# A Nanobody Against an EAL Domain-Containing Protein, Design by Design

The target is an EAL domain-containing protein from Archaea, and the binder is a nanobody; residues in each are numbered sequentially along the chain shown.

Target sequence: MSTYKVVFHLYEFKRSQIALSYIHNLFDDLGMDQVDFELVLNGSGVKLMKKESRFKSFLNNIAKRGVTFAVCANSLDDLGIEEEELLDFAEIVSAGVSELVKKQNQGWAYVKP

Starting nanobody, the first baseline: QVQLVESGGGLVQSGDSLRLSCTASGRGVKFFAMGWYRQAPGKRRELVADILVFGVIAYADSVKGRFTISRDNTKDTVYLQMNSLKPEDTAVYYCNALEKNSENEYWGKGTQVTVSS

The two are predicted to dock like this:
């Protein structure tokens, strides 16, 4: 049973390694079974979820452990990235900002690395 | 800017070991995700081994258990220990650095590894 609910926000692809290091540290400290976790990606941050992502091994591992990845449809359209180009566990949402609002209204802690 | 220089490639026989080195100049390796890629003739370049800024390591399935990546931050060097080499490991091996806080990516010139039967 989870004790914490956390939504991370990745807006810029260049911040990916910092964001992933924070996720790694949080799970290392609190335990993955203690955290409901979602990563919301918009802007250039959606590039993290491409099939050729350098980080796909790490991302796949935490996806299998229950981490969800919400990818902004508007950002994909802006960058010309098709759904077929994304990792299989990516979940497309209509707007990344709306997903962030919904999670925070549900009491999820917000972290923007 | 960072410059990457690979060394340690060569011609070896099946079953042999080689150790590749990649030395970074400019900025230290601790500020980068460091990886080894390889490209065989007529093939796409593939990620072989990767060590992320926060220390998590990943390997391609084809080399898991045989290859070991390591990083020495004091020497700004990343190593690839390649054991039990097979002819299918024949490729040019490239060192890659992906900067921690950017999309800046740097490549070495590559070092040839040839494994004969």
């Amino acid at each position: 049973m989870s004790t914490y609910k956390v939504v991370f926000h990745l807006y810029e692809f260049k911040r990916s390694q910092i964001a992933l290091s924070y996720i790694h540290n949080l799970f290392d400290d609190l335990g993955m079974d203690q955290v409901d976790f979602e990563l919301v990606l918009n802007g250039s941050g959606v590039k993290l979820m491409k099939k050729e992502s350098r980080f796909k091994s790490f991302l796949n591992n935490i996806a299998k452990r229950g981490v969800t990845f919400a990818v902004c449809a508007n950002s994909l359209d802006d960058l010309g990235i098709e759904e077929e180009e994304l990792l299989d566990f990516a979940e497309i949402v209509s707007a990344g900002v709306s997903e962030l609002v919904k999670k925070q209204n549900q009491g999820w802690a917000y972290v923007k690395p | 800017q960072v410059q990457l220089v690979e060394s340690g490639g060569g011609l070896v026989q099946s079953g042999d070991s080689l150790r590749l080195s990649c030395t970074a100049s400019g900025r230290g390796v601790k500020f980068f995700a460091m990886g080894w890629y390889r490209q065989a003739p007529g093939k796409r370049r593939e990620l072989v081994a990767d060590i992320l800024v926060f220390g998590v390591i990943a390997y391609a399935d084809s080399v898991k258990g045989r290859f070991t990546i390591s990083r020495d931050n004091t020497k700004d060097t990343v190593y690839l220990q390649m054991n039990s080499l097979k002819p299918e490991d024949t490729a040019v091996y490239y060192c890659n650095a992906l900067e921690k806080n950017s999309e800046n990516e740097y490549w070495g010139k590559g070092t040839q590894v040839t494994v004969s039967s």

Every structure and every change in binding described here was computed with a structure prediction model, not measured in the lab.

## 1. V53A and L98F

The first design made two changes to the nanobody: V53A in CDR2 and L98F in CDR3. It was far inferior to the baseline by the score, so the starting nanobody remained the baseline. In that baseline, V53 only grazed Q17 of the target. L98 did more, resting against target residues R54 and F55 while its backbone hydrogen-bonded to Q17. The variant had no confidently predicted placement on the target, so its new contacts cannot be read. V53A trimmed a small hydrophobic side chain and L98F put a bulky ring in place of a mid-sized one; the larger ring may have been hard to fit, but the pair was tested together and neither change can be singled out.

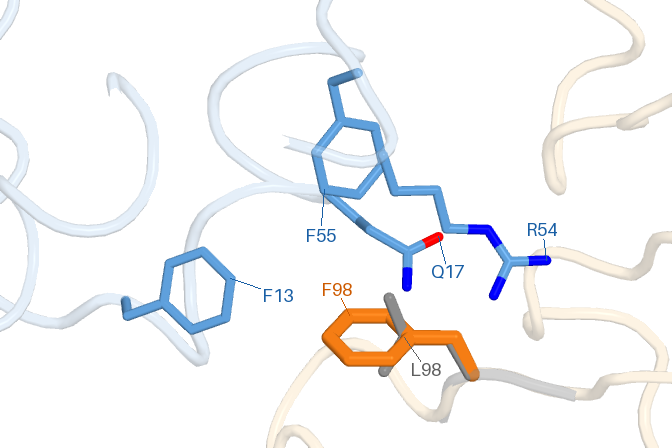
Close-up of L98F laid onto the earlier design's pose, with the old side chain in gray, the new one in orange and target residues F13, Q17, R54 and F55 in blue. The close-ups each come from a single predicted structure, whose polar contacts are dashed; the text goes by what most predictions agree on, which may be fewer bonds.

## 2. L52F and L98F

This design changed L52F in CDR2 and again L98F in CDR3. It is expected to be a weaker binder than the baseline, which was kept. L52 had packed against target F55; F52 reached both F55 and F58. F98 held the contacts of L98, including the backbone hydrogen bond to Q17, and added F13. Elsewhere, V56 gained contact with H24, but K100 lost its packing on I18. More aromatic contact therefore did not bring a better score. One possible reason is that the extra bulk in CDR3 displaced K100, its neighbor two positions along.

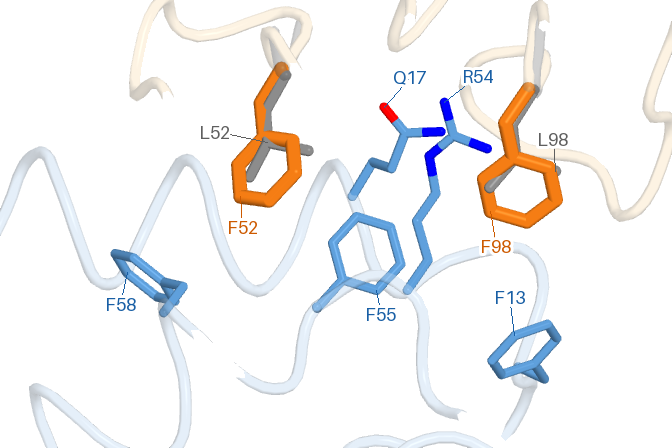
Close-up of L52F and L98F with target residues F13, Q17, R54, F55 and F58.

## 3. V56T and E103Y

Next came V56T in CDR2 and E103Y in CDR3. The calculation strongly disfavored the pair, and the baseline was unchanged. V56 had packed on target F58, while E103 had touched F13 and K14 and formed a salt bridge with K47. The model found no placement it could trust for the variant. Tyrosine carries no negative charge, so losing the partner for K47 is a likely contributor. V56T also made a hydrophobic contact more polar, however, and the two effects were not separated.

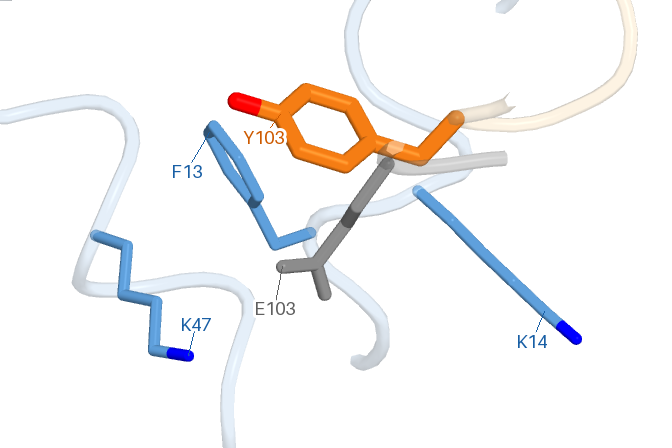
Close-up of E103Y with target residues F13, K14 and K47.

## 4. L98Q and E103P

Here the nanobody carried L98Q and E103P, both in CDR3. By the score it was far inferior, and it was not carried forward. L98 offered a hydrophobic side chain to R54 and F55 of the target; glutamine is polar and suits F55 less well. Proline at 103 cannot make the charge pair that E103 had with K47. Either loss could plausibly hurt, but no confident complex was predicted, and the result belongs to the two together.

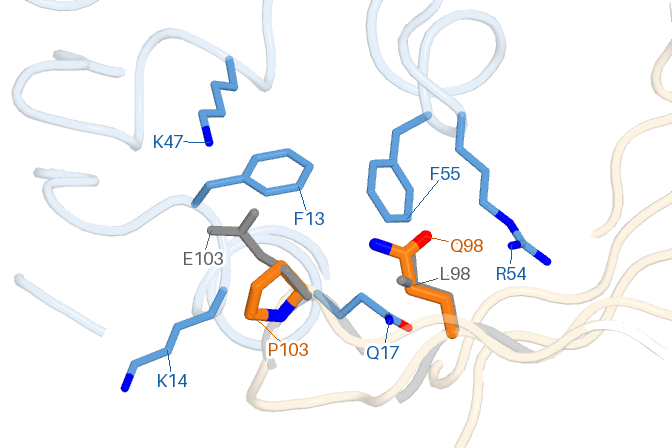
Close-up of L98Q and E103P laid onto the earlier design's pose, with target residues F13, K14, Q17, K47, R54 and F55.

## 5. L52F

This design made the single change L52F in CDR2. It scored about level with the baseline, which stayed in place. L52 had packed on target F55, and F52 did the same. One hydrophobic side chain replaced another against an aromatic partner, which fits the neutral result. The test also sheds light on design 2: since L52F alone was neutral, the poorer score there probably came from adding L98F.

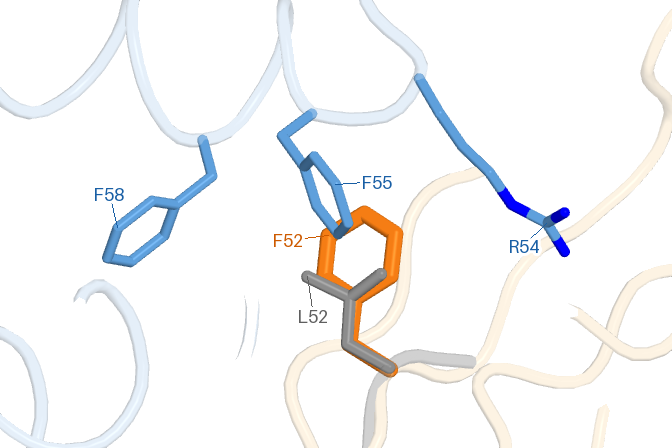
Close-up of L52F with target residues R54, F55 and F58.

## 6. N96F

A single change in CDR3, N96F, was tested next. It is expected to be a much weaker binder, and the baseline stood. N96 had hydrogen-bonded to R54 of the target. Phenylalanine's side chain cannot form such a bond, and it is much larger, so either the lost polarity or the added bulk may explain the drop. The variant's position on the target was not predicted with confidence. Because nothing else was altered, the penalty can be assigned to this position.

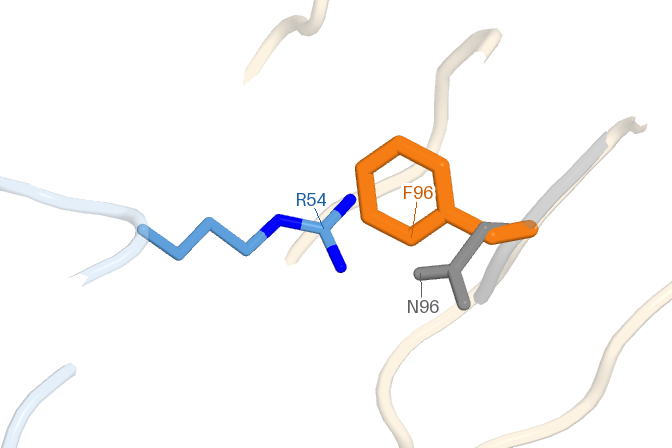
Close-up of N96F laid onto the earlier design's pose, with target residue R54.

## 7. F32K, A33P and N96Y

Three changes were combined: F32K and A33P in CDR1, and N96Y in CDR3. The calculation disfavored them by a wide margin, leaving the baseline as it was. F32 had no lasting contact with the target. A33 gave a backbone hydrogen bond to R54, and N96 bonded to the same target residue. Proline lacks the backbone N–H of other residues and restricts the chain, while tyrosine is far bulkier than asparagine. Tyrosine does keep a polar group, so if position 96 was at fault, size is the likelier problem. No reliable pose emerged to settle the matter.

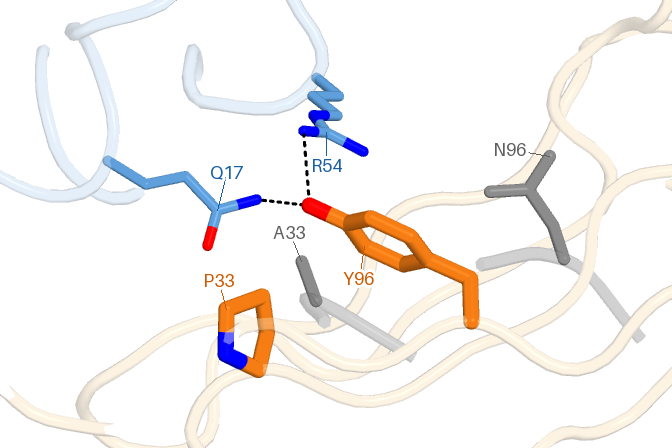
Close-up of A33P and N96Y with target residues Q17 and R54.

## 8. F54V and N101S

This design paired F54V in CDR2 with N101S in CDR3. It was far inferior by the score and was set aside. F54 of the nanobody had covered a patch of the target made up of L20, S21, H24 and F58, whereas N101 made only marginal contact with K14, R15 and I18. Valine is hydrophobic but much smaller than phenylalanine, so it may have left that patch poorly filled. This remains a tentative reading, because the changes were joined and the predicted complex was uncertain.

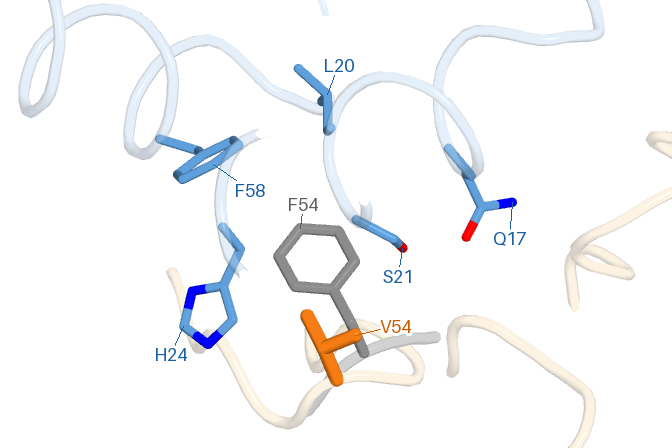
Close-up of F54V with target residues Q17, L20, S21, H24 and F58.

## 9. L52N and F54D

Both changes here fell in CDR2: L52N and F54D. The design is expected to bind much more weakly than the baseline, which was retained. L52 had packed on target F55, and F54 on L20, S21, H24 and F58. Asparagine and aspartate replaced two hydrophobic side chains with polar ones, one of them charged, a poor match for the target's L20, F55 and F58. That mismatch probably mattered, though the model offered no dependable pose and the share of each change is unknown.

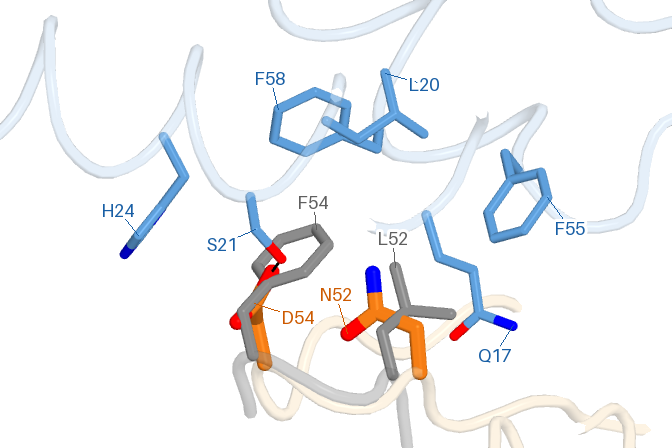
Close-up of L52N and F54D with target residues Q17, L20, S21, H24, F55 and F58.

## 10. G35Y, V53L and N101L

Three changes were made: G35Y in CDR1, V53L in CDR2 and N101L in CDR3. Together they were strongly disfavored by the calculation, and the baseline did not move. All three original residues sat at the margin of the interface: G35 near R54, V53 near Q17, and N101 near K14, R15 and I18. Every replacement was larger, most dramatically tyrosine for glycine, so crowding is a reasonable suspicion. The uncertain pose gives no way to tell which change was responsible.

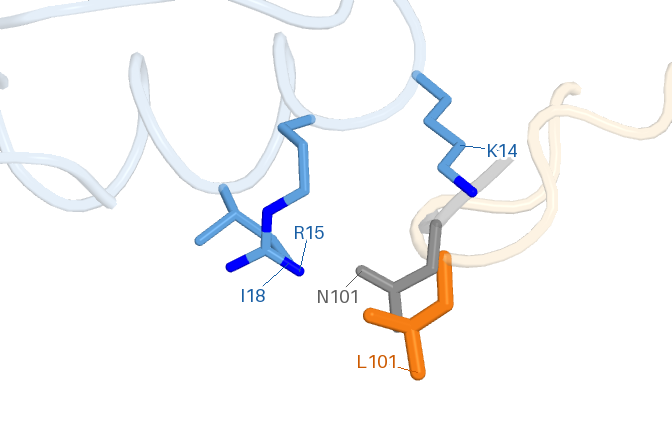
Close-up of N101L laid onto the earlier design's pose, with target residues K14, R15 and I18.

## 11. L98H and K100D

This design carried L98H and K100D in CDR3. By the score it was far inferior to the baseline, which was kept. L98 had packed on target residues R54 and F55, and K100 on I18. Histidine is more polar than leucine, and aspartate is both shorter than lysine and opposite in charge, so both changes weakened the match to hydrophobic neighbors. This is only a partial explanation, since the variant's complex was not confidently modelled and the changes were not tested apart.

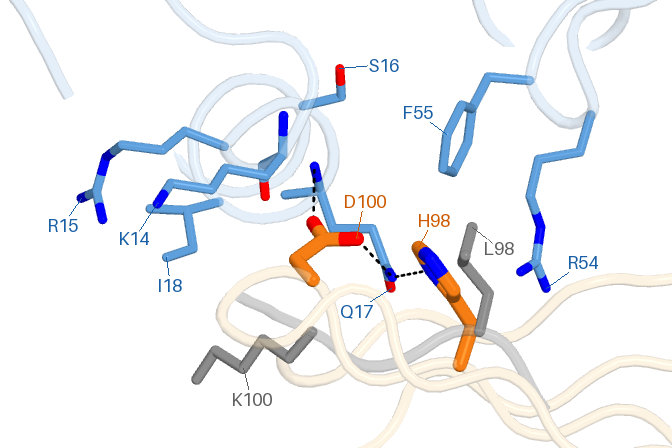
Close-up of L98H and K100D with target residues K14, R15, S16, Q17, I18, R54 and F55.

## 12. D50W, L98N and E99N

The changes were D50W in CDR2 with L98N and E99N in CDR3. The predicted binding was much weaker, and the baseline remained. D50 had formed a salt bridge with R54 of the target, L98 had packed on R54 and F55, and the backbones of L98 and E99 had both hydrogen-bonded to Q17. Tryptophan has no charge to pair with R54, which may be a large part of the loss. L98N also removed a hydrophobic side chain, so the blame cannot be divided, and no trustworthy pose was available.

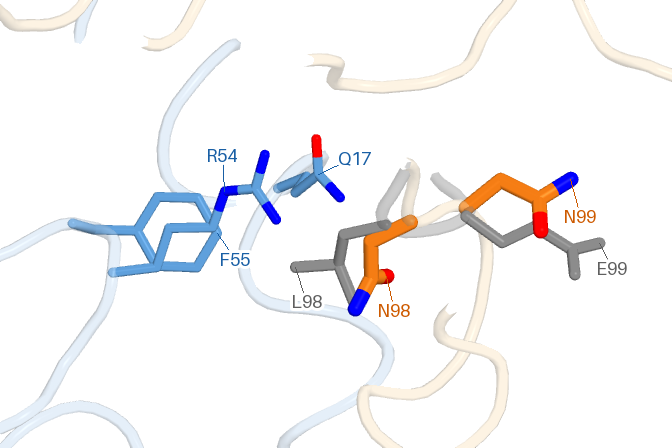
Close-up of L98N and E99N laid onto the earlier design's pose, with target residues Q17, R54 and F55.

## 13. L52F, L98F and K100M

This design brought together L52F in CDR2 with L98F and K100M in CDR3. It was superior by the score and became the new baseline. F52 packed on target residues L20, F55 and F58, and F98 on F13, R54 and F55. K100 had touched only I18, but M100 lay against F13, K14, Q17 and F55. V53 gained packing and a backbone hydrogen bond to Q17, and A33 packed on F55. There were costs: A33 lost its backbone bond to R54, D50 its packing on R54, and F54 its contact with L20. Design 2 had the same two phenylalanines without K100M and scored worse than the starting nanobody, so K100M made the difference in that setting, probably because an uncharged, flexible side chain suits the target's aromatic residues here.

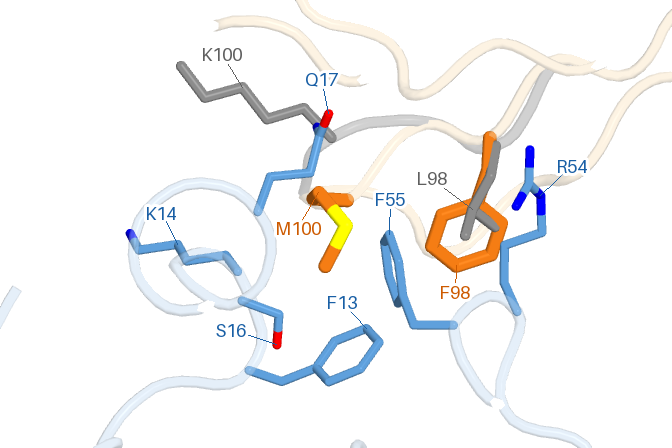
Close-up of L98F and K100M, with the old binder laid onto the new pose and target residues F13, K14, S16, Q17, R54 and F55.

## 14. F54M and E103P

Made on the new baseline, this design changed F54M in CDR2 and E103P in CDR3. It was far inferior by the score and was not adopted. F54 now packed on target I18, while E103 touched F13 and kept its salt bridge with K47. Proline again removed the negative charge facing K47, the more obvious chemical loss of the two. Methionine is still hydrophobic, but its effect was not isolated, and the pose was too uncertain to show new contacts.

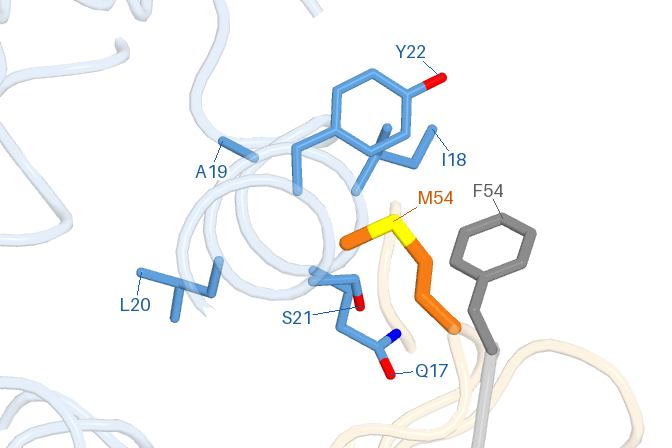
Close-up of F54M laid onto the earlier design's pose, with target residues Q17, I18, A19, L20, S21 and Y22.

## 15. I57K

One change was made in CDR2: I57K. The calculation favored it, and it was carried forward as the baseline. I57 had no steady contact with the target, and K57 came only marginally close to H24. The contacts do not explain the gain.

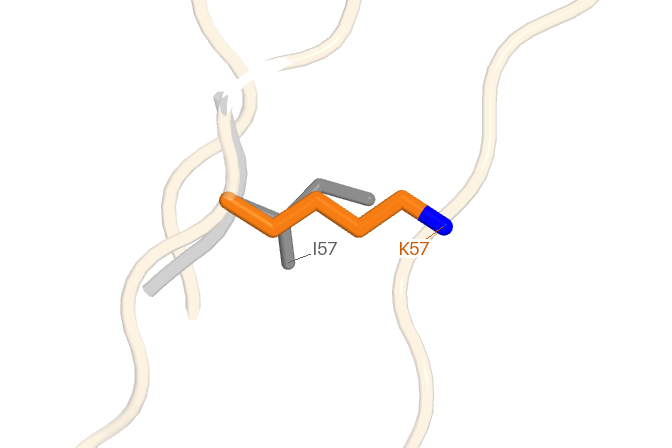
Close-up of I57K, with no target residue near enough to be drawn.

## 16. F54M and G55D

The last design placed F54M beside G55D in CDR2. It is expected to be a stronger binder than the baseline, and it replaced it. In that baseline, neither F54 nor G55 had a steady contact with the target. M54 packed on S21 and Y22, and V53 gained a backbone hydrogen bond to S21; D55 still touched nothing consistently. The new packing by methionine may account for the improvement, but G55D was not tested alone.

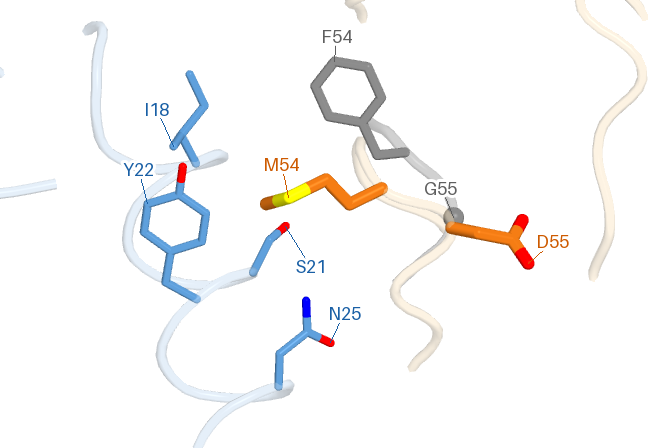
Close-up of F54M and G55D with target residues I18, S21, Y22 and N25.

## The final design

The best design overall was the one from design 16, carrying L52F, F54M, G55D, I57K, L98F and K100M. It was far superior to the starting nanobody by the score, with a confidently predicted interface.

Final nanobody: QVQLVESGGGLVQSGDSLRLSCTASGRGVKFFAMGWYRQAPGKRRELVADIFVMDVKAYADSVKGRFTISRDNTKDTVYLQMNSLKPEDTAVYYCNAFEMNSENEYWGKGTQVTVSS

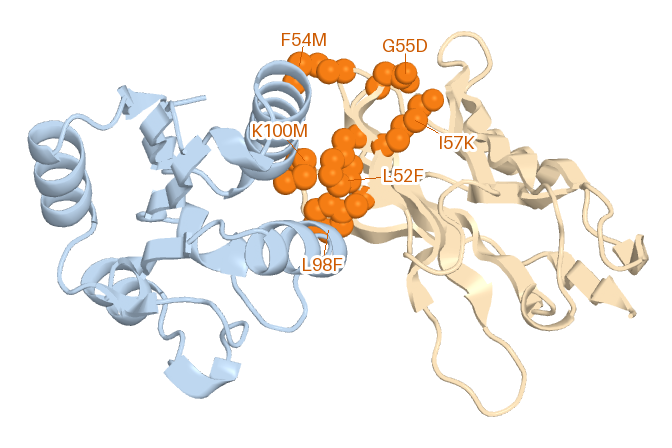
The whole final complex, with the target in pale blue, the binder in pale orange and the side chains that differ from the start as orange spheres.

## What this target wants from a binder

The predictions favor a hydrophobic core set between charged and polar anchors. At the core, nanobody positions 52, 98 and 100 surround target residues F13 and F55. Position 52 accepted leucine or phenylalanine; its one polar variant, asparagine, failed alongside another change. Position 98 favored phenylalanine only in company with F52 and M100, and designs with glutamine, histidine or asparagine there all fell far behind, though always with other changes. At 100, methionine is the best supported choice, while aspartate appeared only in a losing pair.

Around R54 of the target, the final design kept D50 for its salt bridge and N96 for its hydrogen bond. N96 is the clearer case, because phenylalanine alone was heavily penalized there. Keeping E103 opposite K47 also looks prudent: tyrosine and proline both appeared in poorly scoring designs, albeit never alone.

Position 54 is more dependent on its surroundings. Methionine appeared in both a losing and a winning pair, whereas valine and aspartate were seen only in losing ones. Lysine at 57 was favored for reasons the contacts do not show. Overall, the predictions advise against polar side chains in the hydrophobic core, bulk at position 96 and the loss of acidic partners for R54 and K47. They also suggest testing neighboring core positions together, since L98F was favored only once its surroundings had changed too.